Substitutions in a nanobody designed against ribosomal protein uL23

The target was uL23, a protein of the large ribosomal subunit of Yersinia pestis bv. Antiqua. The site comprised a short stretch of strand, parts of two helices and neighboring loops, including the C-terminal tail.

Target sequence: MIREERLLKVLRSPHVSEKASAAMEKNNTIVLKVAKDATKAEIKAAVQKLFEVEVEDVNTLLVKGKSKRHGQRVGRRSDWKKAYVTLKEGQNLDFIGGAE

Starting nanobody sequence: QVQLVESGGALVQPGGSLRLSCAASGFISSIVIMRWYRQAPGKEREWVAGIWGRDGRKRYEDSVKGRFTISRDDARNTVYLQMNSLKPEDTAVYYCAALAFLPGPSPGYAVYWGQGTQVTVSS

The predicted pose of the binder on its target:
């Protein structure tokens, strides 16, 4: 059983890119950043409950963070998990908060 | 932050109609989905209806399909639930909820709740 509190923590943000926009248009697929420890079952449950849609498939990919330098400081981005969530036909979401 | 205020709950007879309102304020541009839930005494809160996206796509729980209609007035930032053919089983506190995307350094989704409005269907 996946608790509601866990479902709220699974989805982190929409992932916006040229490839993500194409996936939405061509394959009814949304792209999200999710918690690194999230399972496909958790991601499916979270999207279905939070966005009130039916999910056909979930695919995930771990994205490695890269080191950045800015002057004398060294910053490091965390690893993150990318999720490709395919919605059942006839369902489409605008995941970018609000109109703009 | 998003604030939600429900109104319109009342006592009605079986077969009657009632319209609930949910007025939204604050960062309303962050709202992705508006929903209605209800909770009868001694029972778990259950989803009733939702409206999402710019196009206003609507979904309903099976037991209310054909009887309840969700709608939105963007000019007033208000979502409505028109409830027709009310039954005693519809007696509950009705809650409005919003799913919002919160951008910034720690982006994420959040759910905001109203205080609830009581609907009682009794002869």
């Amino acid at each position: 059983m996946i608790r509601e509190e866990r479902l709220l923590k699974v989805l982190r943000s929409p992932h916006v890119s040229e490839k993500a926009s194409a996936a939405m248009e061509k394959n009814n697929t949304i792209v999200l950043k999710v918690a690194k420890d999230a399972t496909k079952a958790e991601i499916k449950a979270a999207v279905q409950k939070l966005f009130e849609v039916e999910v056909e498939d979930v695919n995930t990919l771990l994205v490695k963070g890269k080191s950045k330098r800015h002057g004398q400081r060294v910053g490091r981005r965390s690893d993150w998990k990318k999720a490709y969530v395919t919605l059942k036909e006839g369902q489409n979401l605008d995941f970018i908060g609000g109109a703009e | 932050q998003v604030q939600l205020v429900e109104s319109g709950g009342a006592l009605v007879q079986p077969g009657g109609s009632l319209r609930l309102s949910c007025a939204a304020s604050g960062f309303i541009s962050s709202i992705v989905i508006m929903r209605w839930y209800r909770q009868a005494p001694g029972k778990e809160r259950e989803w009733v209806a939702g409206i999402w996206g710019r196009d206003g796509r609507k979904r309903y729980e099976d037991s209310v399909k054909g009887r309840f209609t969700i709608s939105r007035d963007d000019a007033r930032n208000t979502v409505y639930l028109q409830m027709n053919s009310l039954k005693p089983e519809d007696t509950a506190v009705y809650y409005c909820a919003a799913l919002a995307f919160l951008p910034g350094p720690s982006p994420g989704y959040a759910v905001y709740w109203g205080q609830g409005t009581q609907v009682t269907v009794s002869s």

All structures and outcomes were computed, and none was confirmed by experiment. Residues were numbered sequentially, without an antibody scheme. Each step altered the reference, the best binder so far, and was compared with it. The starting design had no reliable pose, so its contacts were unknown.

The first step put glutamine in place of Arg35 in CDR1. The variant underperformed the reference in predicted binding. It lacked a dependable pose, so no contact explained the cost of removing the charge.

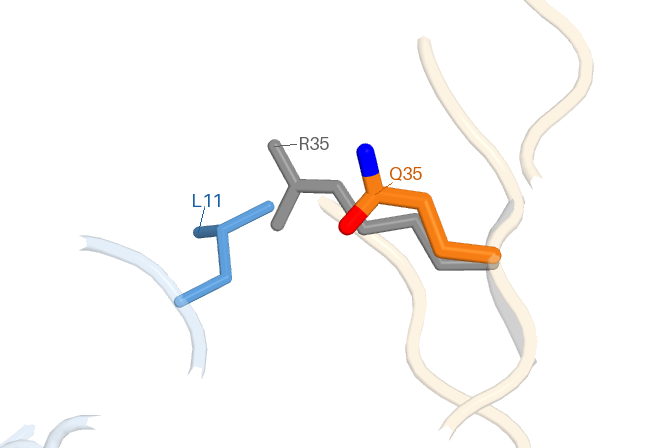
Glutamine (orange) in place of Arg35 (gray) is shown with target Leu11 (blue), the old binder overlaid on the new pose. These views use one predicted model apiece and draw its polar contacts as dashes; some don't hold up in repeat predictions, and the text doesn't count them.

Next came arginine in place of Trp52 in CDR2 and phenylalanine in place of Tyr109 in CDR3. Modelled binding was roughly preserved. The pose remained uncertain, and neither substitution was kept.

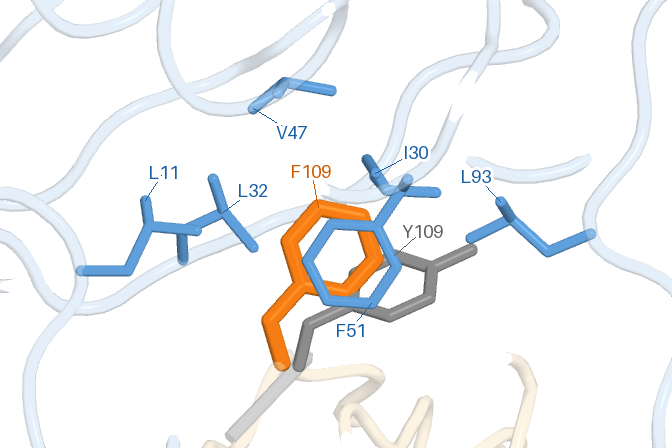
Phenylalanine in place of Tyr109 appears with target Leu11, Phe51 and Leu93, the old binder overlaid on the new pose.

The third step combined methionine in place of Arg35 with leucine in place of both Arg54 and Gly108. Predicted binding went down. These more hydrophobic side chains yielded no interpretable pose.

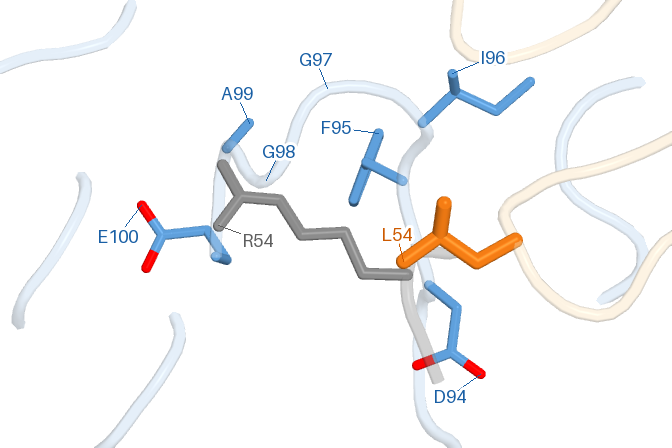
Leucine in place of Arg54 appears with target Asp94 through Glu100.

With phenylalanine in place of Arg59 and aspartate in place of Gly108, the complex was expected to form less readily. Again, no reliable contacts offered an explanation.

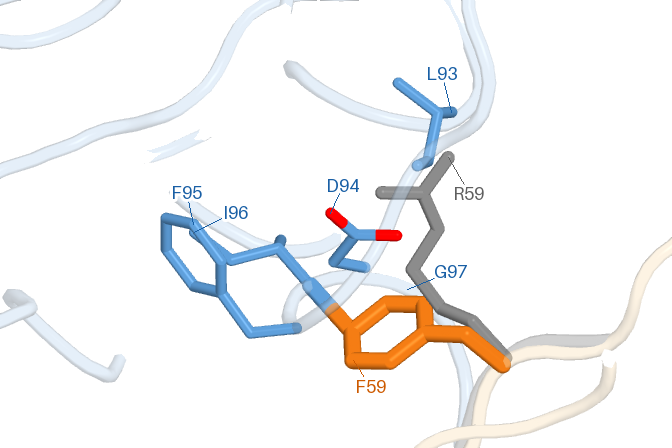
Phenylalanine in place of Arg59 appears with target Leu93 through Gly97, the old binder overlaid on the new pose.

For glutamine alone in place of Gly108, the computed verdict was unfavorable. The pose stayed unresolved, although CDR3 may have needed the backbone freedom of glycine.

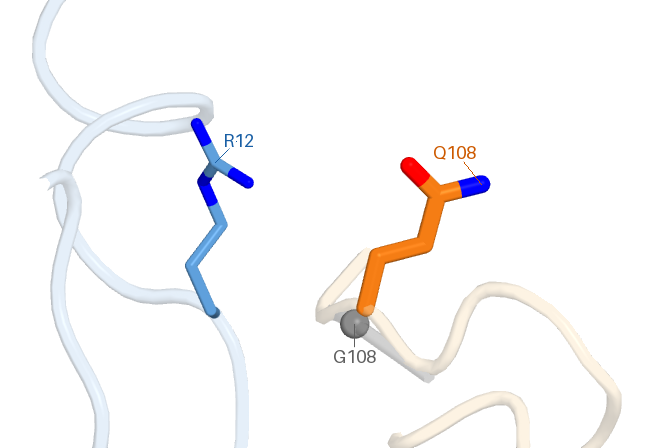
Glutamine in place of Gly108 appears with target Arg12.

Given lysine in place of Arg54 and aspartate in place of Ser106, the variant was expected to surpass the reference, and both were carried forward. A defined pose emerged, with Asp106 of CDR3 forming a salt bridge to target Arg12 and Lys54 of CDR2 making no lasting contact. The charge pair plausibly anchored CDR3, though neither substitution was tested alone.

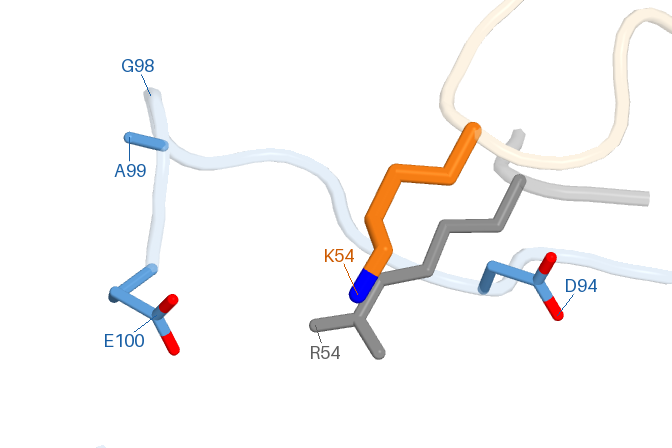
Lysine in place of Arg54 appears with target Asp94 and Glu100.

The seventh step put aspartate in place of Ser29, leucine in place of Arg57 and phenylalanine in place of Tyr109. Ser29 had no consistent partner, Arg57 hydrogen-bonded to the backbone of target Asn92, and Tyr109 lay against target Leu11 and Phe51 while bonding to the Ile96 backbone. The variant greatly underperformed the reference in predicted binding. Its pose became uncertain, perhaps because two hydrogen-bond donors were gone.

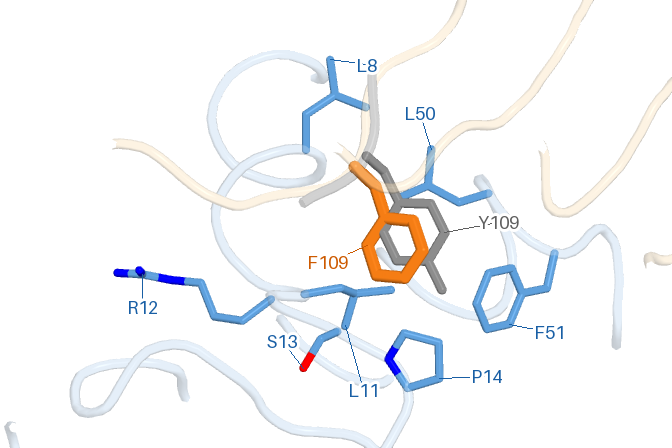
Phenylalanine in place of Tyr109 appears with target Leu11 and Phe51.

Serine was then put in place of Asp55, a CDR2 residue close to the similarly charged target Asp94. Modelled binding was greatly enhanced, and the variant became the reference. Ser55 hydrogen-bonded to Asp94, binder Trp52 gained packing against target Asp94 and Ile96, and binder Lys54 met target Phe95. Exchanging repulsion for a hydrogen bond probably let CDR2 settle against the tail.

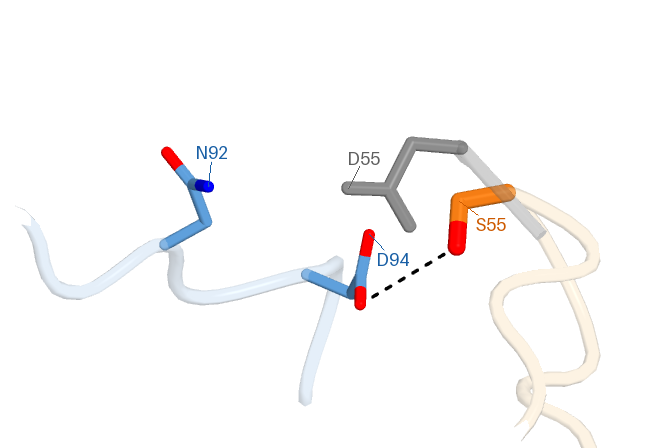
Serine in place of Asp55 appears with target Asn92 and Asp94.

The ninth step put isoleucine in place of both Val32 and Gly53, and arginine in place of Lys54. Val32 had touched target Ile96 and Lys54 target Phe95, while Gly53 had no regular partner. Predicted binding went up, and all three were carried forward. The partners were unchanged, with Ile53 still unengaged, so the contacts did not explain the gain.

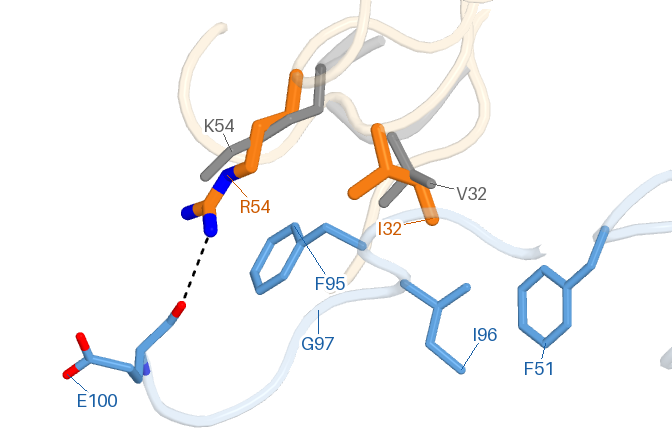
Isoleucine in place of Val32 and arginine in place of Lys54 appear with target Phe95 and Ile96.

Tyrosine in place of Arg35 was paired with threonine in place of Arg57. These arginines had formed salt bridges with target Glu52 and Asp94 and hydrogen bonds to the target backbone at Leu50 and Asn92, respectively. The complex was expected to form far less readily. No reliable pose remained, plausibly because neutral side chains could sustain neither charge pair.

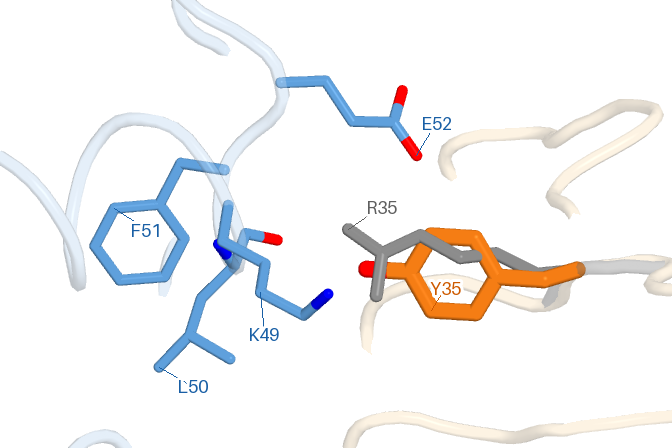
Tyrosine in place of Arg35 appears with target Leu50 and Glu52, the variant overlaid on the earlier pose.

The next step put tyrosine in place of Trp52, which rested against target Phe51, Asp94 and Ile96, and asparagine in place of Arg59, which grazed target Glu52. The computed verdict was unfavorable. Tyr52 met target Leu93 and Asp94, Asn59 had no stable partner, and binder Arg57 lost its backbone bond to target Asn92, despite new packing elsewhere. The smaller ring may have failed to span the hydrophobic patch.

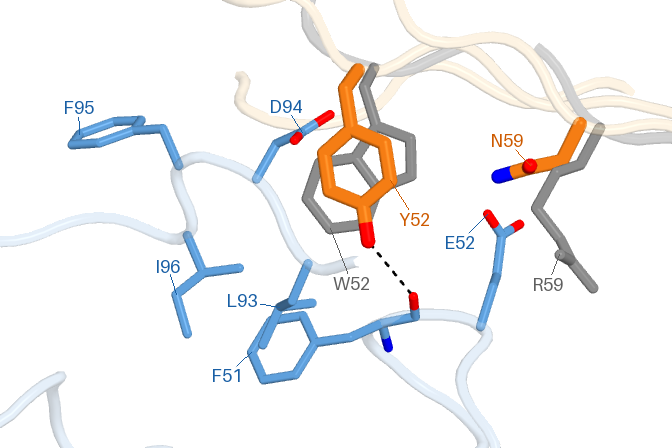
Tyrosine in place of Trp52 and asparagine in place of Arg59 appear with target Phe51, Glu52 and Leu93 through Ile96.

The twelfth step combined lysine in place of Arg35, aspartate in place of Gly108 and tyrosine in place of Val111. Arg35 had held target Leu50 and Glu52, Gly108 shared a backbone hydrogen bond with target Arg12, and Val111 touched target Leu8. The variant was expected to fall far short of the reference. Its pose was unresolved; shorter reach, a strained loop or crowding could each have contributed.

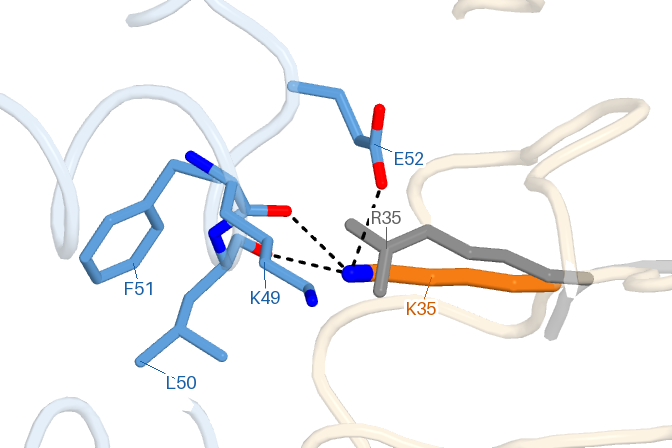
Lysine in place of Arg35 appears with target Leu50 and Glu52.

Lysine in place of Arg54, which touched target Phe95, was then combined with phenylalanine in place of Tyr109, the partner of target Leu11, Phe51 and Ile96. The variant greatly underperformed the reference in predicted binding. Lys54 moved to target Gly97, and Phe109 packed more widely but made no hydrogen bond to Ile96, which also lost contact with binder Ile32 and Trp52. Since earlier references had carried Lys54, the missing hydroxyl seemed the likelier cause, although it was not isolated.

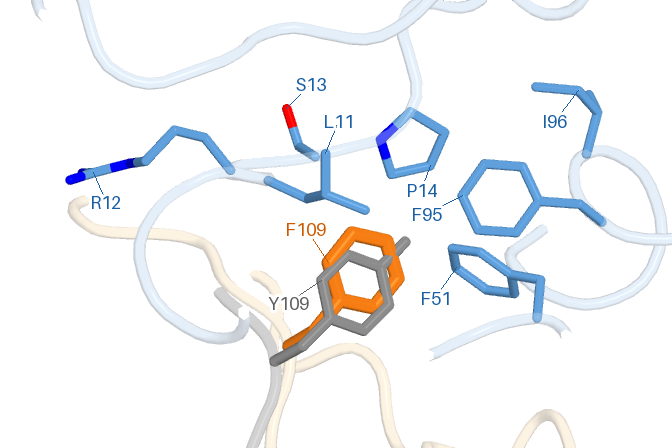
Phenylalanine in place of Tyr109 appears with target Leu11, Phe51, Phe95 and Ile96.

Serine in place of Arg59 accompanied tyrosine in place of Phe101. Arg59 had brushed target Glu52, and Phe101 in CDR3 had covered target Ser13, Pro14 and Gly97. Modelled binding was diminished. Both positions kept their partners and Tyr101 added target Gly98, leaving the decline unexplained.

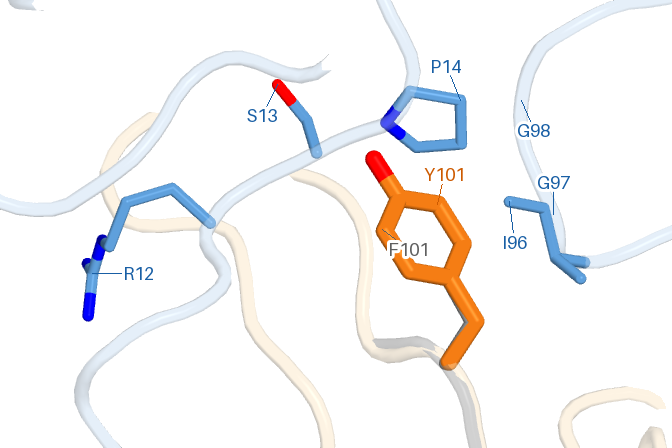
Tyrosine in place of Phe101 appears with target Ser13, Pro14, Gly97 and Gly98.

The fifteenth step put phenylalanine in place of Ile33, a CDR1 residue in light contact with target Leu50 and Glu52. Predicted binding went down sharply. Phe33 reached target Phe51, but binder Trp52 left target Asp94, and binder Arg57 merely rested against target Asn92 without its hydrogen bond. The bulky ring probably displaced the adjacent CDR2.

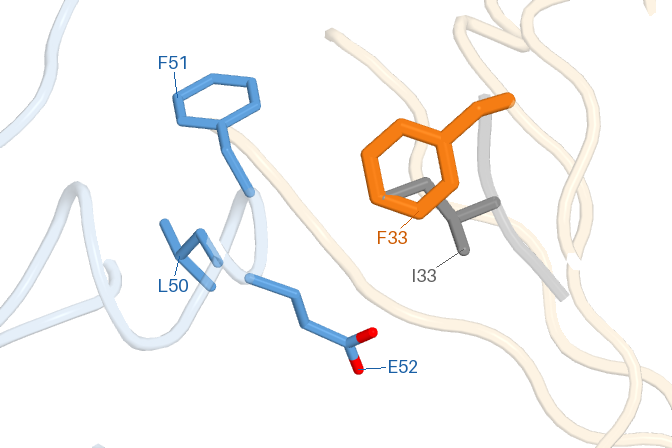
Phenylalanine in place of Ile33 appears with target Leu50, Phe51 and Glu52.

Another step put phenylalanine in place of Tyr109, which bridged target Leu11, Phe51 and Ile96, and proline in place of Ala110, which skimmed target Leu8. The complex was expected to form far less readily. No dependable pose survived, possibly reflecting the lost hydroxyl, a constrained backbone or both.

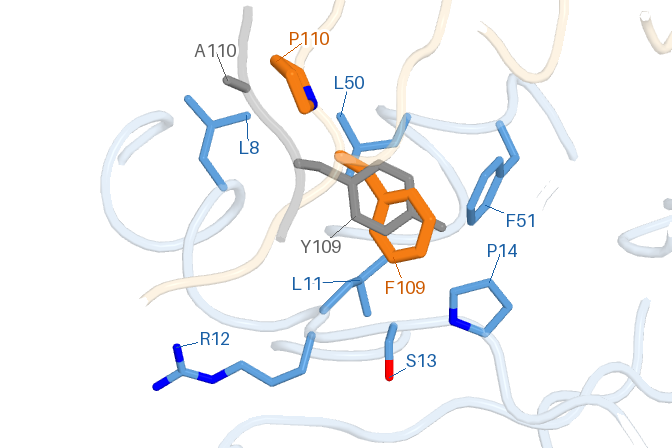
Phenylalanine in place of Tyr109 and proline in place of Ala110 appear with target Leu8, Leu11 and Phe51.

The seventeenth step put phenylalanine in place of Trp52, glycine in place of Ser55 and leucine in place of Arg57. All three had contacted target Asp94, with Trp52 also reaching target Phe51 and Ile96, and Arg57 target Asn92. The computed verdict was strongly unfavorable. Phe52 touched only target Leu93, Leu57 rested against Asn92, and Gly55 was unengaged. Binder Tyr37 and Trp47 gained contacts with target Glu52 while CDR1 and CDR3 lost some of theirs, suggesting that the binder shifted once CDR2 released Asp94.

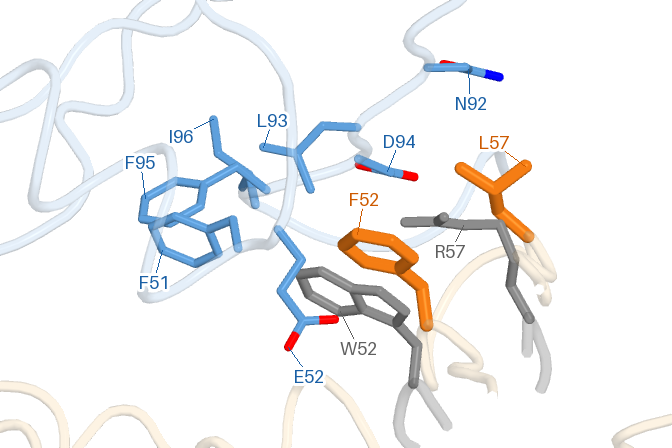
Phenylalanine in place of Trp52 and leucine in place of Arg57 appear with target Phe51 and Asn92 through Ile96.

The best design overall came from the ninth step and far exceeded the start in predicted binding, with a confidently modelled interface. It carried Ile32, Ile53, Ser55 and Asp106, with position 54 returned to arginine.

Final sequence: QVQLVESGGALVQPGGSLRLSCAASGFISSIIIMRWYRQAPGKEREWVAGIWIRSGRKRYEDSVKGRFTISRDDARNTVYLQMNSLKPEDTAVYYCAALAFLPGPDPGYAVYWGQGTQVTVSS

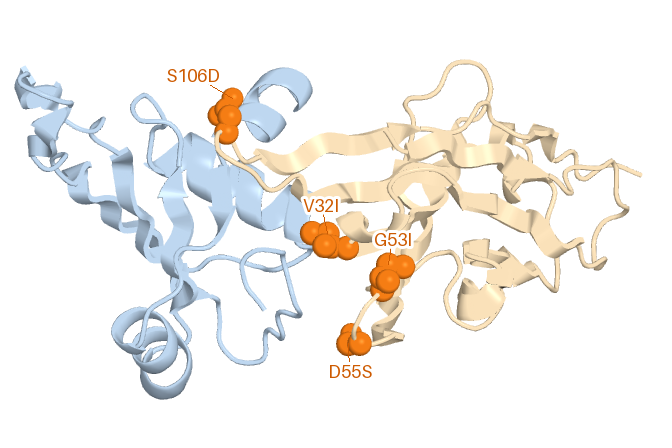
The final complex shows the target in pale blue and the binder in pale orange, with side chains differing from the start as orange spheres.

The predictions favored a hydrophobic center bordered by complementary charges. At the center, binder Ile32, Trp52, Leu99 and Tyr109 covered target Leu11, Leu50, Phe51 and Ile96, with a large aromatic preferred at position 52 and a hydroxyl-bearing ring at 109. Binder Phe101 and Val111 extended the packing to target Pro14 and Leu8. Around this center, binder Arg35, Arg57 and Asp106 paired with target Glu52, Asp94 and Arg12, respectively, while a small neutral hydrogen-bond donor suited binder position 55 and glycine suited 108.

The predictions most directly disfavored an acid at binder position 55, a bulky ring at 33 and, in the starting design, replacement of Arg35 or Gly108. Combined substitutions also argued against giving up Trp52, Arg57 or the Tyr109 hydroxyl once the pose was established. Added packing did not appear to compensate for lost hydrogen bonds to the target backbone.